# Tuning an antibody against a nucleotidyltransferase domain

The target is a polymerase beta nucleotidyltransferase domain-containing protein from Bacillota; the sequence shown may be just one domain of it.

Target: MSEKIYTIEEIKAILIKVLDNMPVYSVVLFGSYAKNCATKNSDLDFIIDTKENLKGFKLFSLITKIGDAFNKEVDAFEKSEIIENSRIDNEIKRTGVVVYEK

The site spans an aromatic helix face, neighboring strands rich in acidic residues, and the surrounding loops. The binder is an antibody Fv.

Starting design: VH: EVQLVQSGAEVKKPGESLRISCKGSGYDFTGYSKTWVRQMPGKGLEWMGRIGRDGTTTNYSPSFQGHVTISADKSISTAYLQWSSLKASDTAMYYCARNGRYTPGVLEYWGQGTLVTVSS VL: DIQMTQSPSSLSASVGDRVTITCRASQSNVHGGNWYQQKPGKAPKLLIYADAALQSGVPSRFSGSGSGTDFTLTISSLQPEDFATYYCQQYGISKRLTFGQGTKVEIK

Predicted complex (target, then binder):
Amino acid sequence: MSEKIYTIEEIKAILIKVLDNMPVYSVVLFGSYAKNCATKNSDLDFIIDTKENLKGFKLFSLITKIGDAFNKEVDAFEKSEIIENSRIDNEIKRTGVVVYEK
Amino acid sequence: EVQLVQSGAEVKKPGESLRISCKGSGYDFTGYSKTWVRQMPGKGLEWMGRIGRDGTTTNYSPSFQGHVTISADKSISTAYLQWSSLKASDTAMYYCARNGRYTPGVLEYWGQGTLVTVSS
Amino acid sequence: DIQMTQSPSSLSASVGDRVTITCRASQSNVHGGNWYQQKPGKAPKLLIYADAALQSGVPSRFSGSGSGTDFTLTISSLQPEDFATYYCQQYGISKRLTFGQGTKVEIK
Repeated sequence: MSEKIYTIEEIKAILIKVLDNMPVYSVVLFGSYAKNCATKNSDLDFIIDTKENLKGFKLFSLITKIGDAFNKEVDAFEKSEIIENSRIDNEIKRTGVVVYEK
Repeated sequence: EVQLVQSGAEVKKPGESLRISCKGSGYDFTGYSKTWVRQMPGKGLEWMGRIGRDGTTTNYSPSFQGHVTISADKSISTAYLQWSSLKASDTAMYYCARNGRYTPGVLEYWGQGTLVTVSS
Repeated sequence: DIQMTQSPSSLSASVGDRVTITCRASQSNVHGGNWYQQKPGKAPKLLIYADAALQSGVPSRFSGSGSGTDFTLTISSLQPEDFATYYCQQYGISKRLTFGQGTKVEIK
């Protein structure tokens, strides 16, 4: 298990490789990494826009591929799951970092 | 093999404190989130909260926020659930579970449960 | 929060029957639905995750599917050891887990 604390640039670089030829249109980082307060055991939190092309087991397979590439716990959610004006919506607006765009 | 072994049954009075434990073995404890689930007598499963693999980040169900504390001691591969002041309505079975490594929403392995009885 | 409603709340069936349990979530979720089995006096056990993925060691008579907010657990030919309570569950962007209320499968 990795105890590495990734930089934003390292995250971007890994995602380019992992998401090559995948139906992923954008990734927004949020949580402790986006707030620059991650620790060695912090998870990676992503909002992924697949335009709902990846659901269920296919999305789980993508999340596993990302997790293996970082050797980290990864929480990933589809952009369409964000409820307007929810706590998470407001956090993403304030601190979210775009780390991948097709 | 993955095993989650919980502490034994407890009989307590309202207002008393309690900490129950869940010891993991057969895997790298620090690689996984841990979850606590309540089951009241004759009722269904209720998610109480989760502690991240960092041993410090917690997510609580609104129903349990402020009532319980979830913690972990990675040096002995143990997660804890704690009450500072028990209520009679805390009478229930309590399960710990190990979340998936990259799937924190999946409860892959479960402890045997700890019965907590709170009565005067 | 995602609310989960299972249907039916209980059913009676005979060995060999095809059993279908459904679960409806209040909002869609791309992680899919998970299913757990709990026998009396025992801890729950993961059966199905991400709608249709079988956990290791789970018999192939169990299957799952999901579409939008609806998920289904099917037992193609019920066995004596399958009499239990089944729970659906989801995990959403709030990082909260929500269980359905359970479906008790009893001997007819």

All structures and binding effects here are computed, and none has been tested experimentally. Numbering is sequential along each chain. Antibody residues are marked heavy or light, and all others belong to the target. Each variant is built on, and compared with, the working design, the best so far.

## 1. Heavy R101Y and light G92S

Heavy R101 in CDR-H3 hydrogen-bonds to N71, while light G92 in CDR-L3 grazes F77 and E81. What do tyrosine and serine do here?

Result: Predicted binding is weaker, and the pair is dropped. No reliable pose emerges, and either mutation could be responsible.

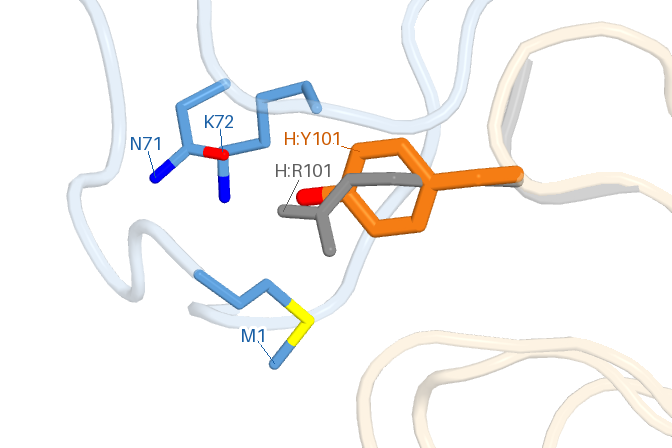
Heavy R101Y near M1, N71 and K72, overlaid on the earlier pose, with the old side chain gray, the new orange and target residues blue. Dashes in these pictures mark polar contacts in a single prediction; the discussion ignores those that don't recur across predictions.

## 2. Light Y91I

Light Y91 in CDR-L3 hydrogen-bonds to D75 and rests against F77. Can isoleucine take its place?

Result: The mutation is expected to reduce affinity, so tyrosine stays. The pose is uncertain, but isoleucine lacks both the hydroxyl and the ring that probably suit these partners.

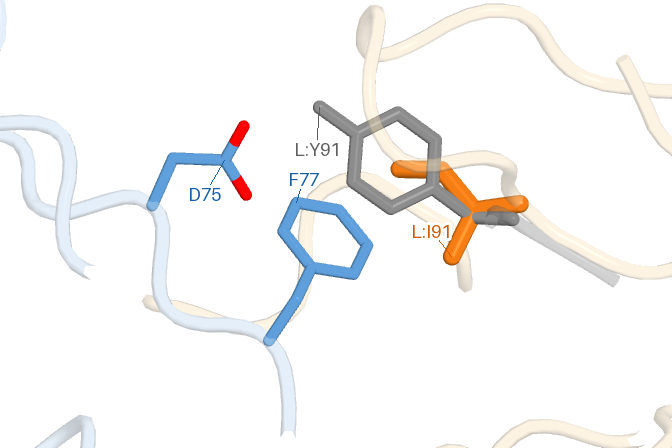
Light Y91I with D75 and F77.

## 3. Heavy T103V

Heavy T103 in CDR-H3 lies against F60. What happens when valine replaces it?

Result: Predicted binding is improved, and heavy V103 joins the working design. The F60 contact persists. Trading a hydroxyl for a methyl keeps the shape and likely suits the nonpolar ring better.

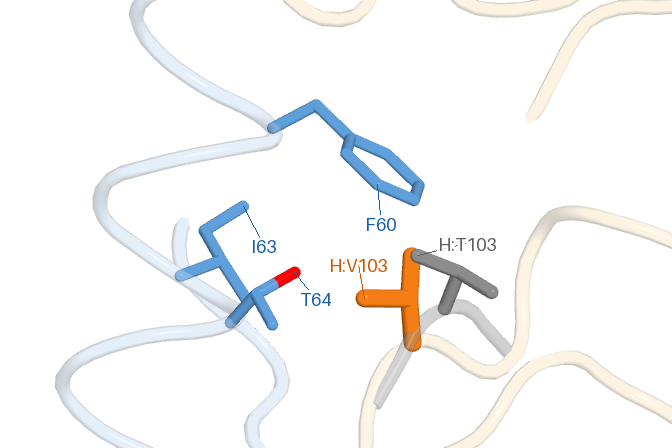
Heavy T103V with F60, I63 and T64.

## 4. Light Y91L

How does leucine fare in place of light Y91, the partner of D75 and F77?

Result: Predicted binding is much weaker, with no dependable pose, and tyrosine is retained. Both aliphatic replacements suggest that hydrophobicity alone is insufficient here.

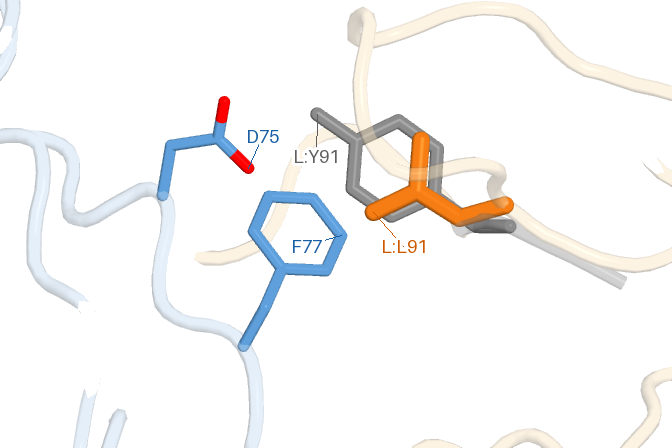
Light Y91L with D75 and F77.

## 5. Heavy R50N and light N29H

Heavy R50 in CDR-H2 forms salt bridges with D43 and E73; light N29 in CDR-L1 brushes E81. What follows from asparagine and histidine?

Result: The pair is expected to reduce affinity and is set aside. Its pose is unclear. Losing a positive charge beside acidic residues is a plausible cause, though neither mutation is tested alone.

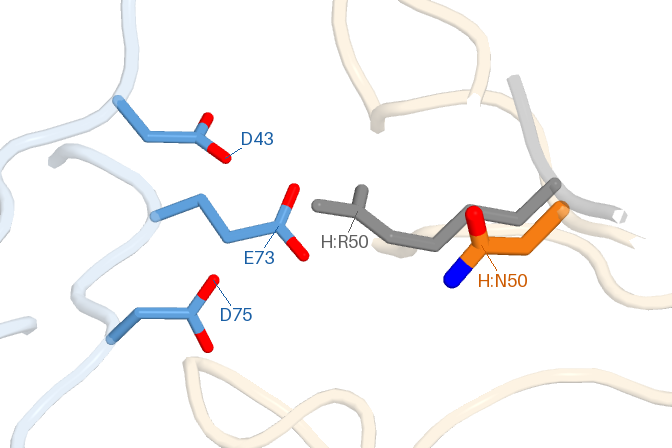
Heavy R50N with D43, E73 and D75.

## 6. Heavy V106I and light Y49R

Heavy V106 in CDR-H3 touches F60, and framework residue light Y49 leans on F57 and F60. How do isoleucine and arginine compare?

Result: Predicted binding is essentially unchanged, and the working design stands. Heavy I106 keeps F60, while light R49 finds no lasting partner. Light V30 loses its contacts with K55 and G56, but light H31 and light D51 reach F60 and heavy R53 meets M1. Gains and losses may cancel.

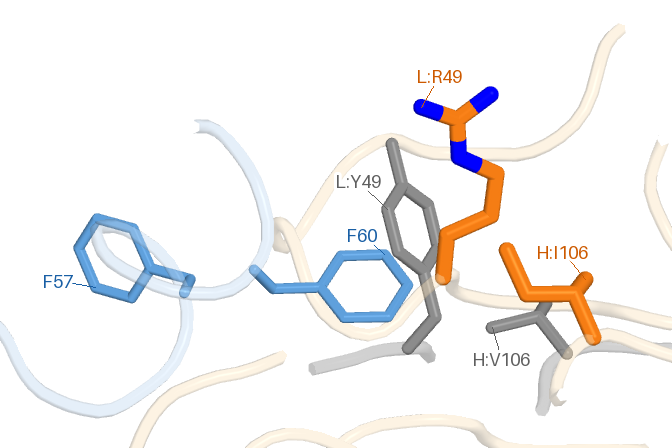
Light Y49R and heavy V106I with F57 and F60.

## 7. Heavy Y102W and light G92H

Heavy Y102 in CDR-H3 nestles against G67, D68, N71 and K72, hydrogen-bonds to D68 and N71, and pairs backbones with V74. Light G92 skims F77. What do tryptophan and histidine bring?

Result: Predicted binding is reduced, so neither is kept. No pose is trustworthy; added bulk at either position could crowd the interface.

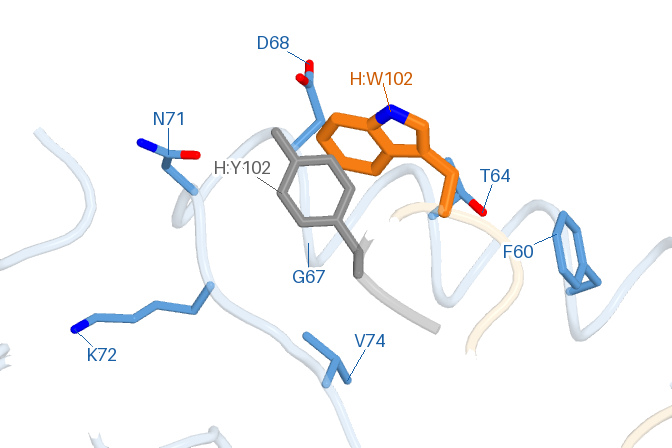
Heavy Y102W overlaid on the earlier pose, near G67, D68, N71, K72 and V74.

## 8. Heavy S33Y and light A50L

Heavy S33 in CDR-H1 hydrogen-bonds to E73. Light A50 in CDR-L2 sits against G56, F57 and F60, with a backbone bond to F57. What if both grow larger?

Result: Predicted affinity falls sharply, and the variant is discarded. The model settles on no clear pose. One or both positions may lack room.

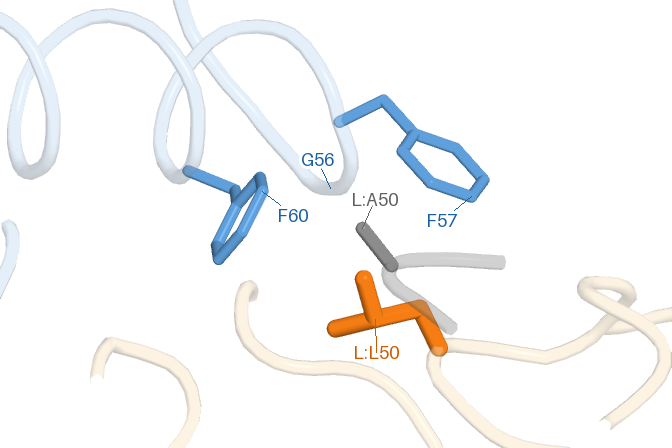
Light A50L with G56, F57 and F60.

## 9. Heavy G31D and light A53G

Heavy G31 in CDR-H1 has no consistent partner, while light A53 in CDR-L2 contacts F57. What is the effect of aspartate and glycine?

Result: Predicted binding is stronger, and both carry forward. Heavy D31 hydrogen-bonds to the backbone of M1, while light G53 only grazes F57. The new bond may outweigh the lost packing, but the two effects are not separated.

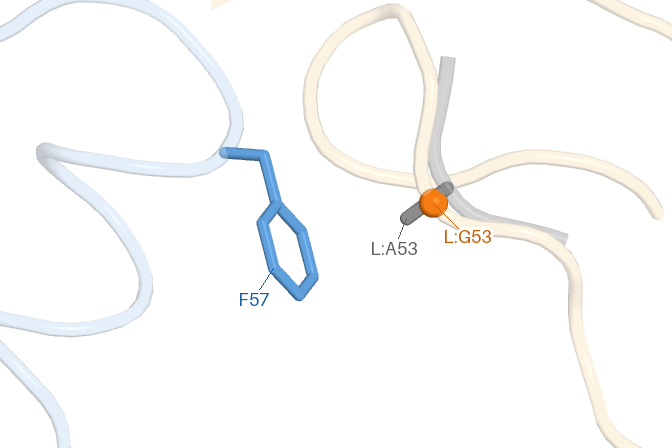
Light A53G with F57.

## 10. Heavy R53T and heavy Y102A

Heavy R53 in CDR-H2 bonds to the N71 backbone and lies on E73. Heavy Y102 contacts G67, D68, N71, K72 and V74. What if both become smaller?

Result: The pair is expected to reduce affinity greatly and is not adopted. The pose is unresolved; shortening both side chains probably removes considerable contact surface.

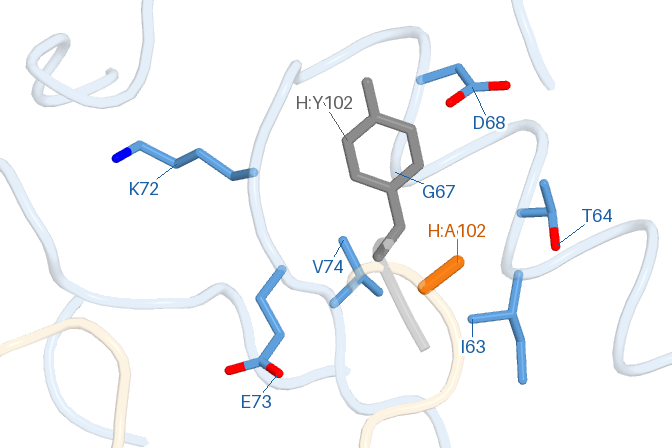
Heavy Y102A with G67, D68, K72 and V74.

## 11. Light N29F and light V30S

In CDR-L1, light N29 brushes E81. Light V30 packs against K55, L59, E78 and E81, and its backbone bonds to G56 and E81. How do phenylalanine and serine behave?

Result: Predicted binding is much stronger, and both enter the working design. Light S30 gives up K55 and L59 but keeps the backbone bonds, adding hydrogen bonds to E81 and the E78 backbone. Light F29 still only skims E81. Elsewhere, light H31 reaches I63, heavy Y102 meets M1, and heavy R53 loses its N71 bond and nears the like-charged K72. A hydroxyl plausibly suits this acidic patch, though the credit belongs to the pair.

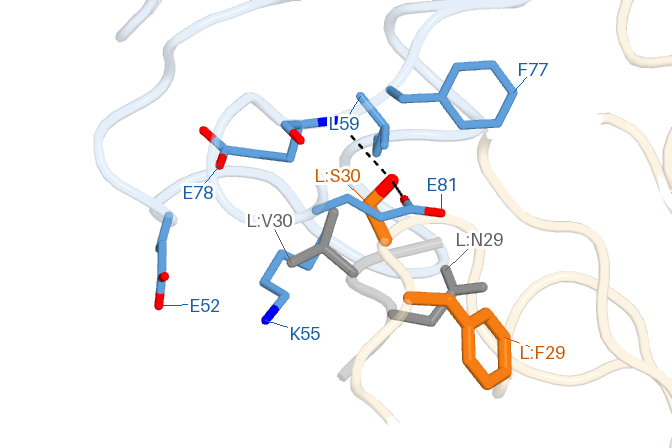
Light V30S and light N29F with K55, L59, E78 and E81.

## 12. Light A52D

Light A52 in CDR-L2 makes no sustained contact with the target. What does aspartate do there?

Result: Predicted binding is reduced, so alanine remains. Light D52 grazes F57, while heavy T56 gains a bond to N41, heavy V106 meets F60 and light A50 meets G56. These gains do not explain the decline; a charge beside the nonpolar F57 may be costly.

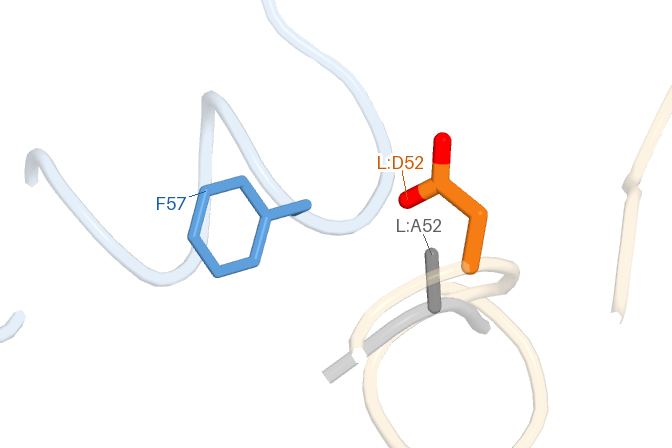
Light A52D with F57.

## 13. Light G32S

Light G32 in CDR-L1 lightly touches G56. What changes with serine?

Result: The mutation is expected to reduce affinity and is left behind. Light S32 bonds to the G56 backbone, but light S30 loses its own bond there, and heavy Y102 leaves M1. Adding a side chain may disturb the loop's fit.

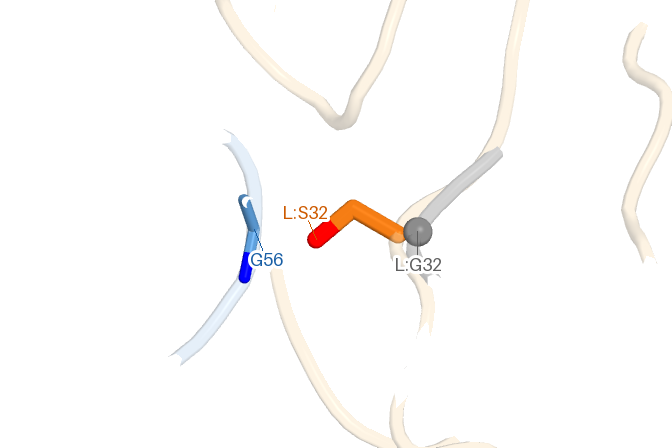
Light G32S with G56.

## 14. Heavy D28T and light A52D

Neither heavy D28 in CDR-H1 nor light A52 has a regular target partner. How do threonine and aspartate fare together?

Result: Predicted binding is weaker, and both are dropped. Heavy T28 stays out of contact, light D52 again brushes F57, and heavy Y102 loses M1. Since light A52D alone also lowers predicted affinity, it is the likelier cause.

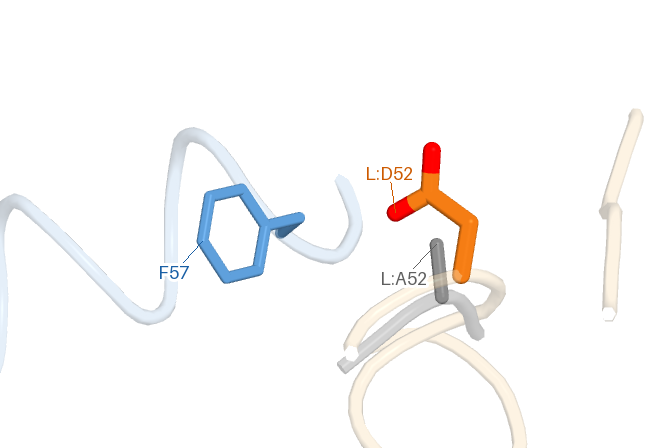
Light A52D with F57.

## 15. Heavy D31L and light G32F

Heavy D31 rests on M1 and bonds to its backbone; light G32 skims G56. What comes of leucine and phenylalanine?

Result: Predicted binding is far weaker, and the working design stands. Light F32 packs against G56 and F60, but heavy L31 loses the hydrogen bond and scarcely reaches M1, which heavy R53 and heavy Y102 also release. Either mutation may contribute; as with serine, light position 32 seems to prefer glycine.

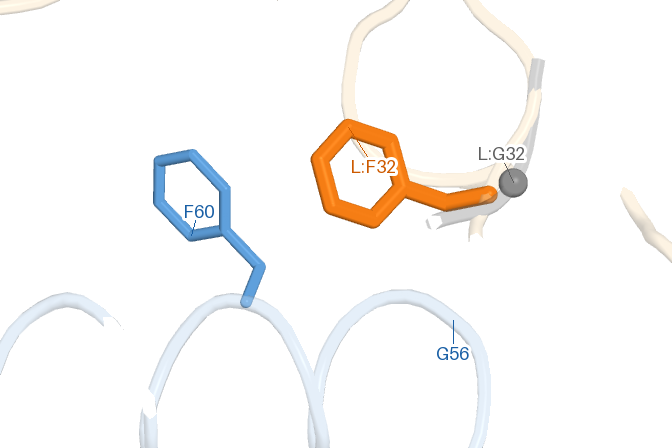
Light G32F with G56 and F60.

## 16. Heavy R53K and light K95W

Heavy R53 contacts M1 and N41, bonds to the N41 backbone and sits near the positive K72. Light K95 in CDR-L3 forms salt bridges with D45 and D75. What do lysine and tryptophan change?

Result: Predicted affinity declines, and neither is kept. Heavy K53 holds M1 and trades N41 for a salt bridge with D43. Light W95 merely grazes E73 and D75, and light Y91 stops packing on D75. Losing the light K95 salt bridges may outweigh the new one.

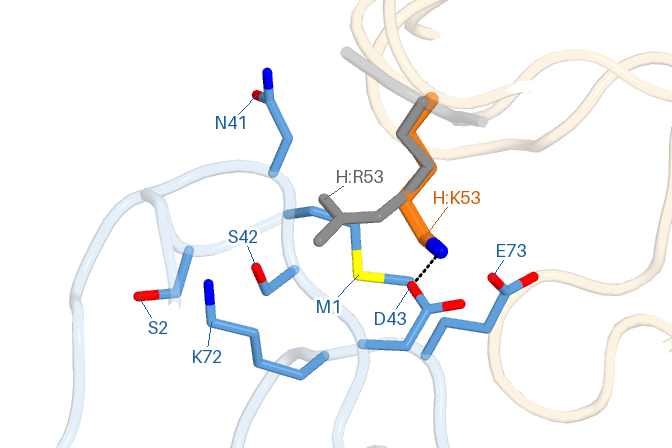
Heavy R53K with M1, N41, D43 and K72.

## What the target wants from a binder

The best design comes from variant 11 and carries heavy G31D, heavy T103V, light N29F, light V30S and light A53G. Its predicted binding is much stronger than the starting design's, and its interface is modeled with confidence.

Final design: VH: EVQLVQSGAEVKKPGESLRISCKGSGYDFTDYSKTWVRQMPGKGLEWMGRIGRDGTTTNYSPSFQGHVTISADKSISTAYLQWSSLKASDTAMYYCARNGRYVPGVLEYWGQGTLVTVSS VL: DIQMTQSPSSLSASVGDRVTITCRASQSFSHGGNWYQQKPGKAPKLLIYADAGLQSGVPSRFSGSGSGTDFTLTISSLQPEDFATYYCQQYGISKRLTFGQGTKVEIK

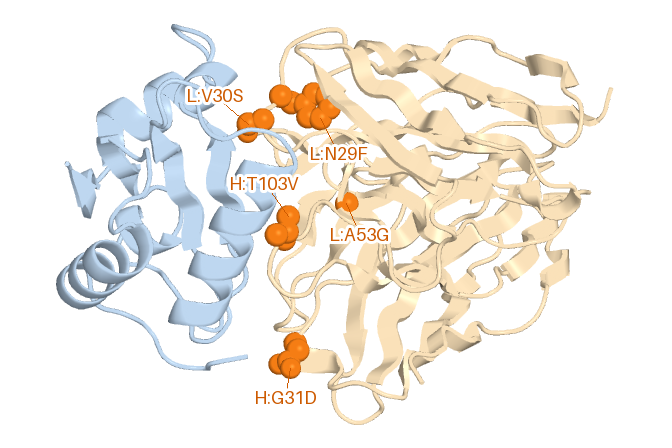
The final complex, with the target pale blue, the binder pale orange and changed side chains as orange spheres.

The predictions favor positive charges facing the acidic strands, with heavy R50 at E73 and light K95 at D45 and D75. They favor tyrosine at light 91, bridging D75 and F77, and at heavy 102, lying along the helix at G67 and D68. The F57 and F60 face suits compact nonpolar residues such as heavy V103 and light A50. Small polar residues appear useful at light 30, beside E78 and E81, and at heavy 31, beside M1, although both arrive with a second mutation.

The clearest things to avoid are aliphatic replacements for light Y91, aspartate at light 52 and a side chain at light 32. Paired mutations also argue, less directly, against removing the salt bridges, replacing heavy Y102, or adding bulk at heavy 33, light 50 or light 92.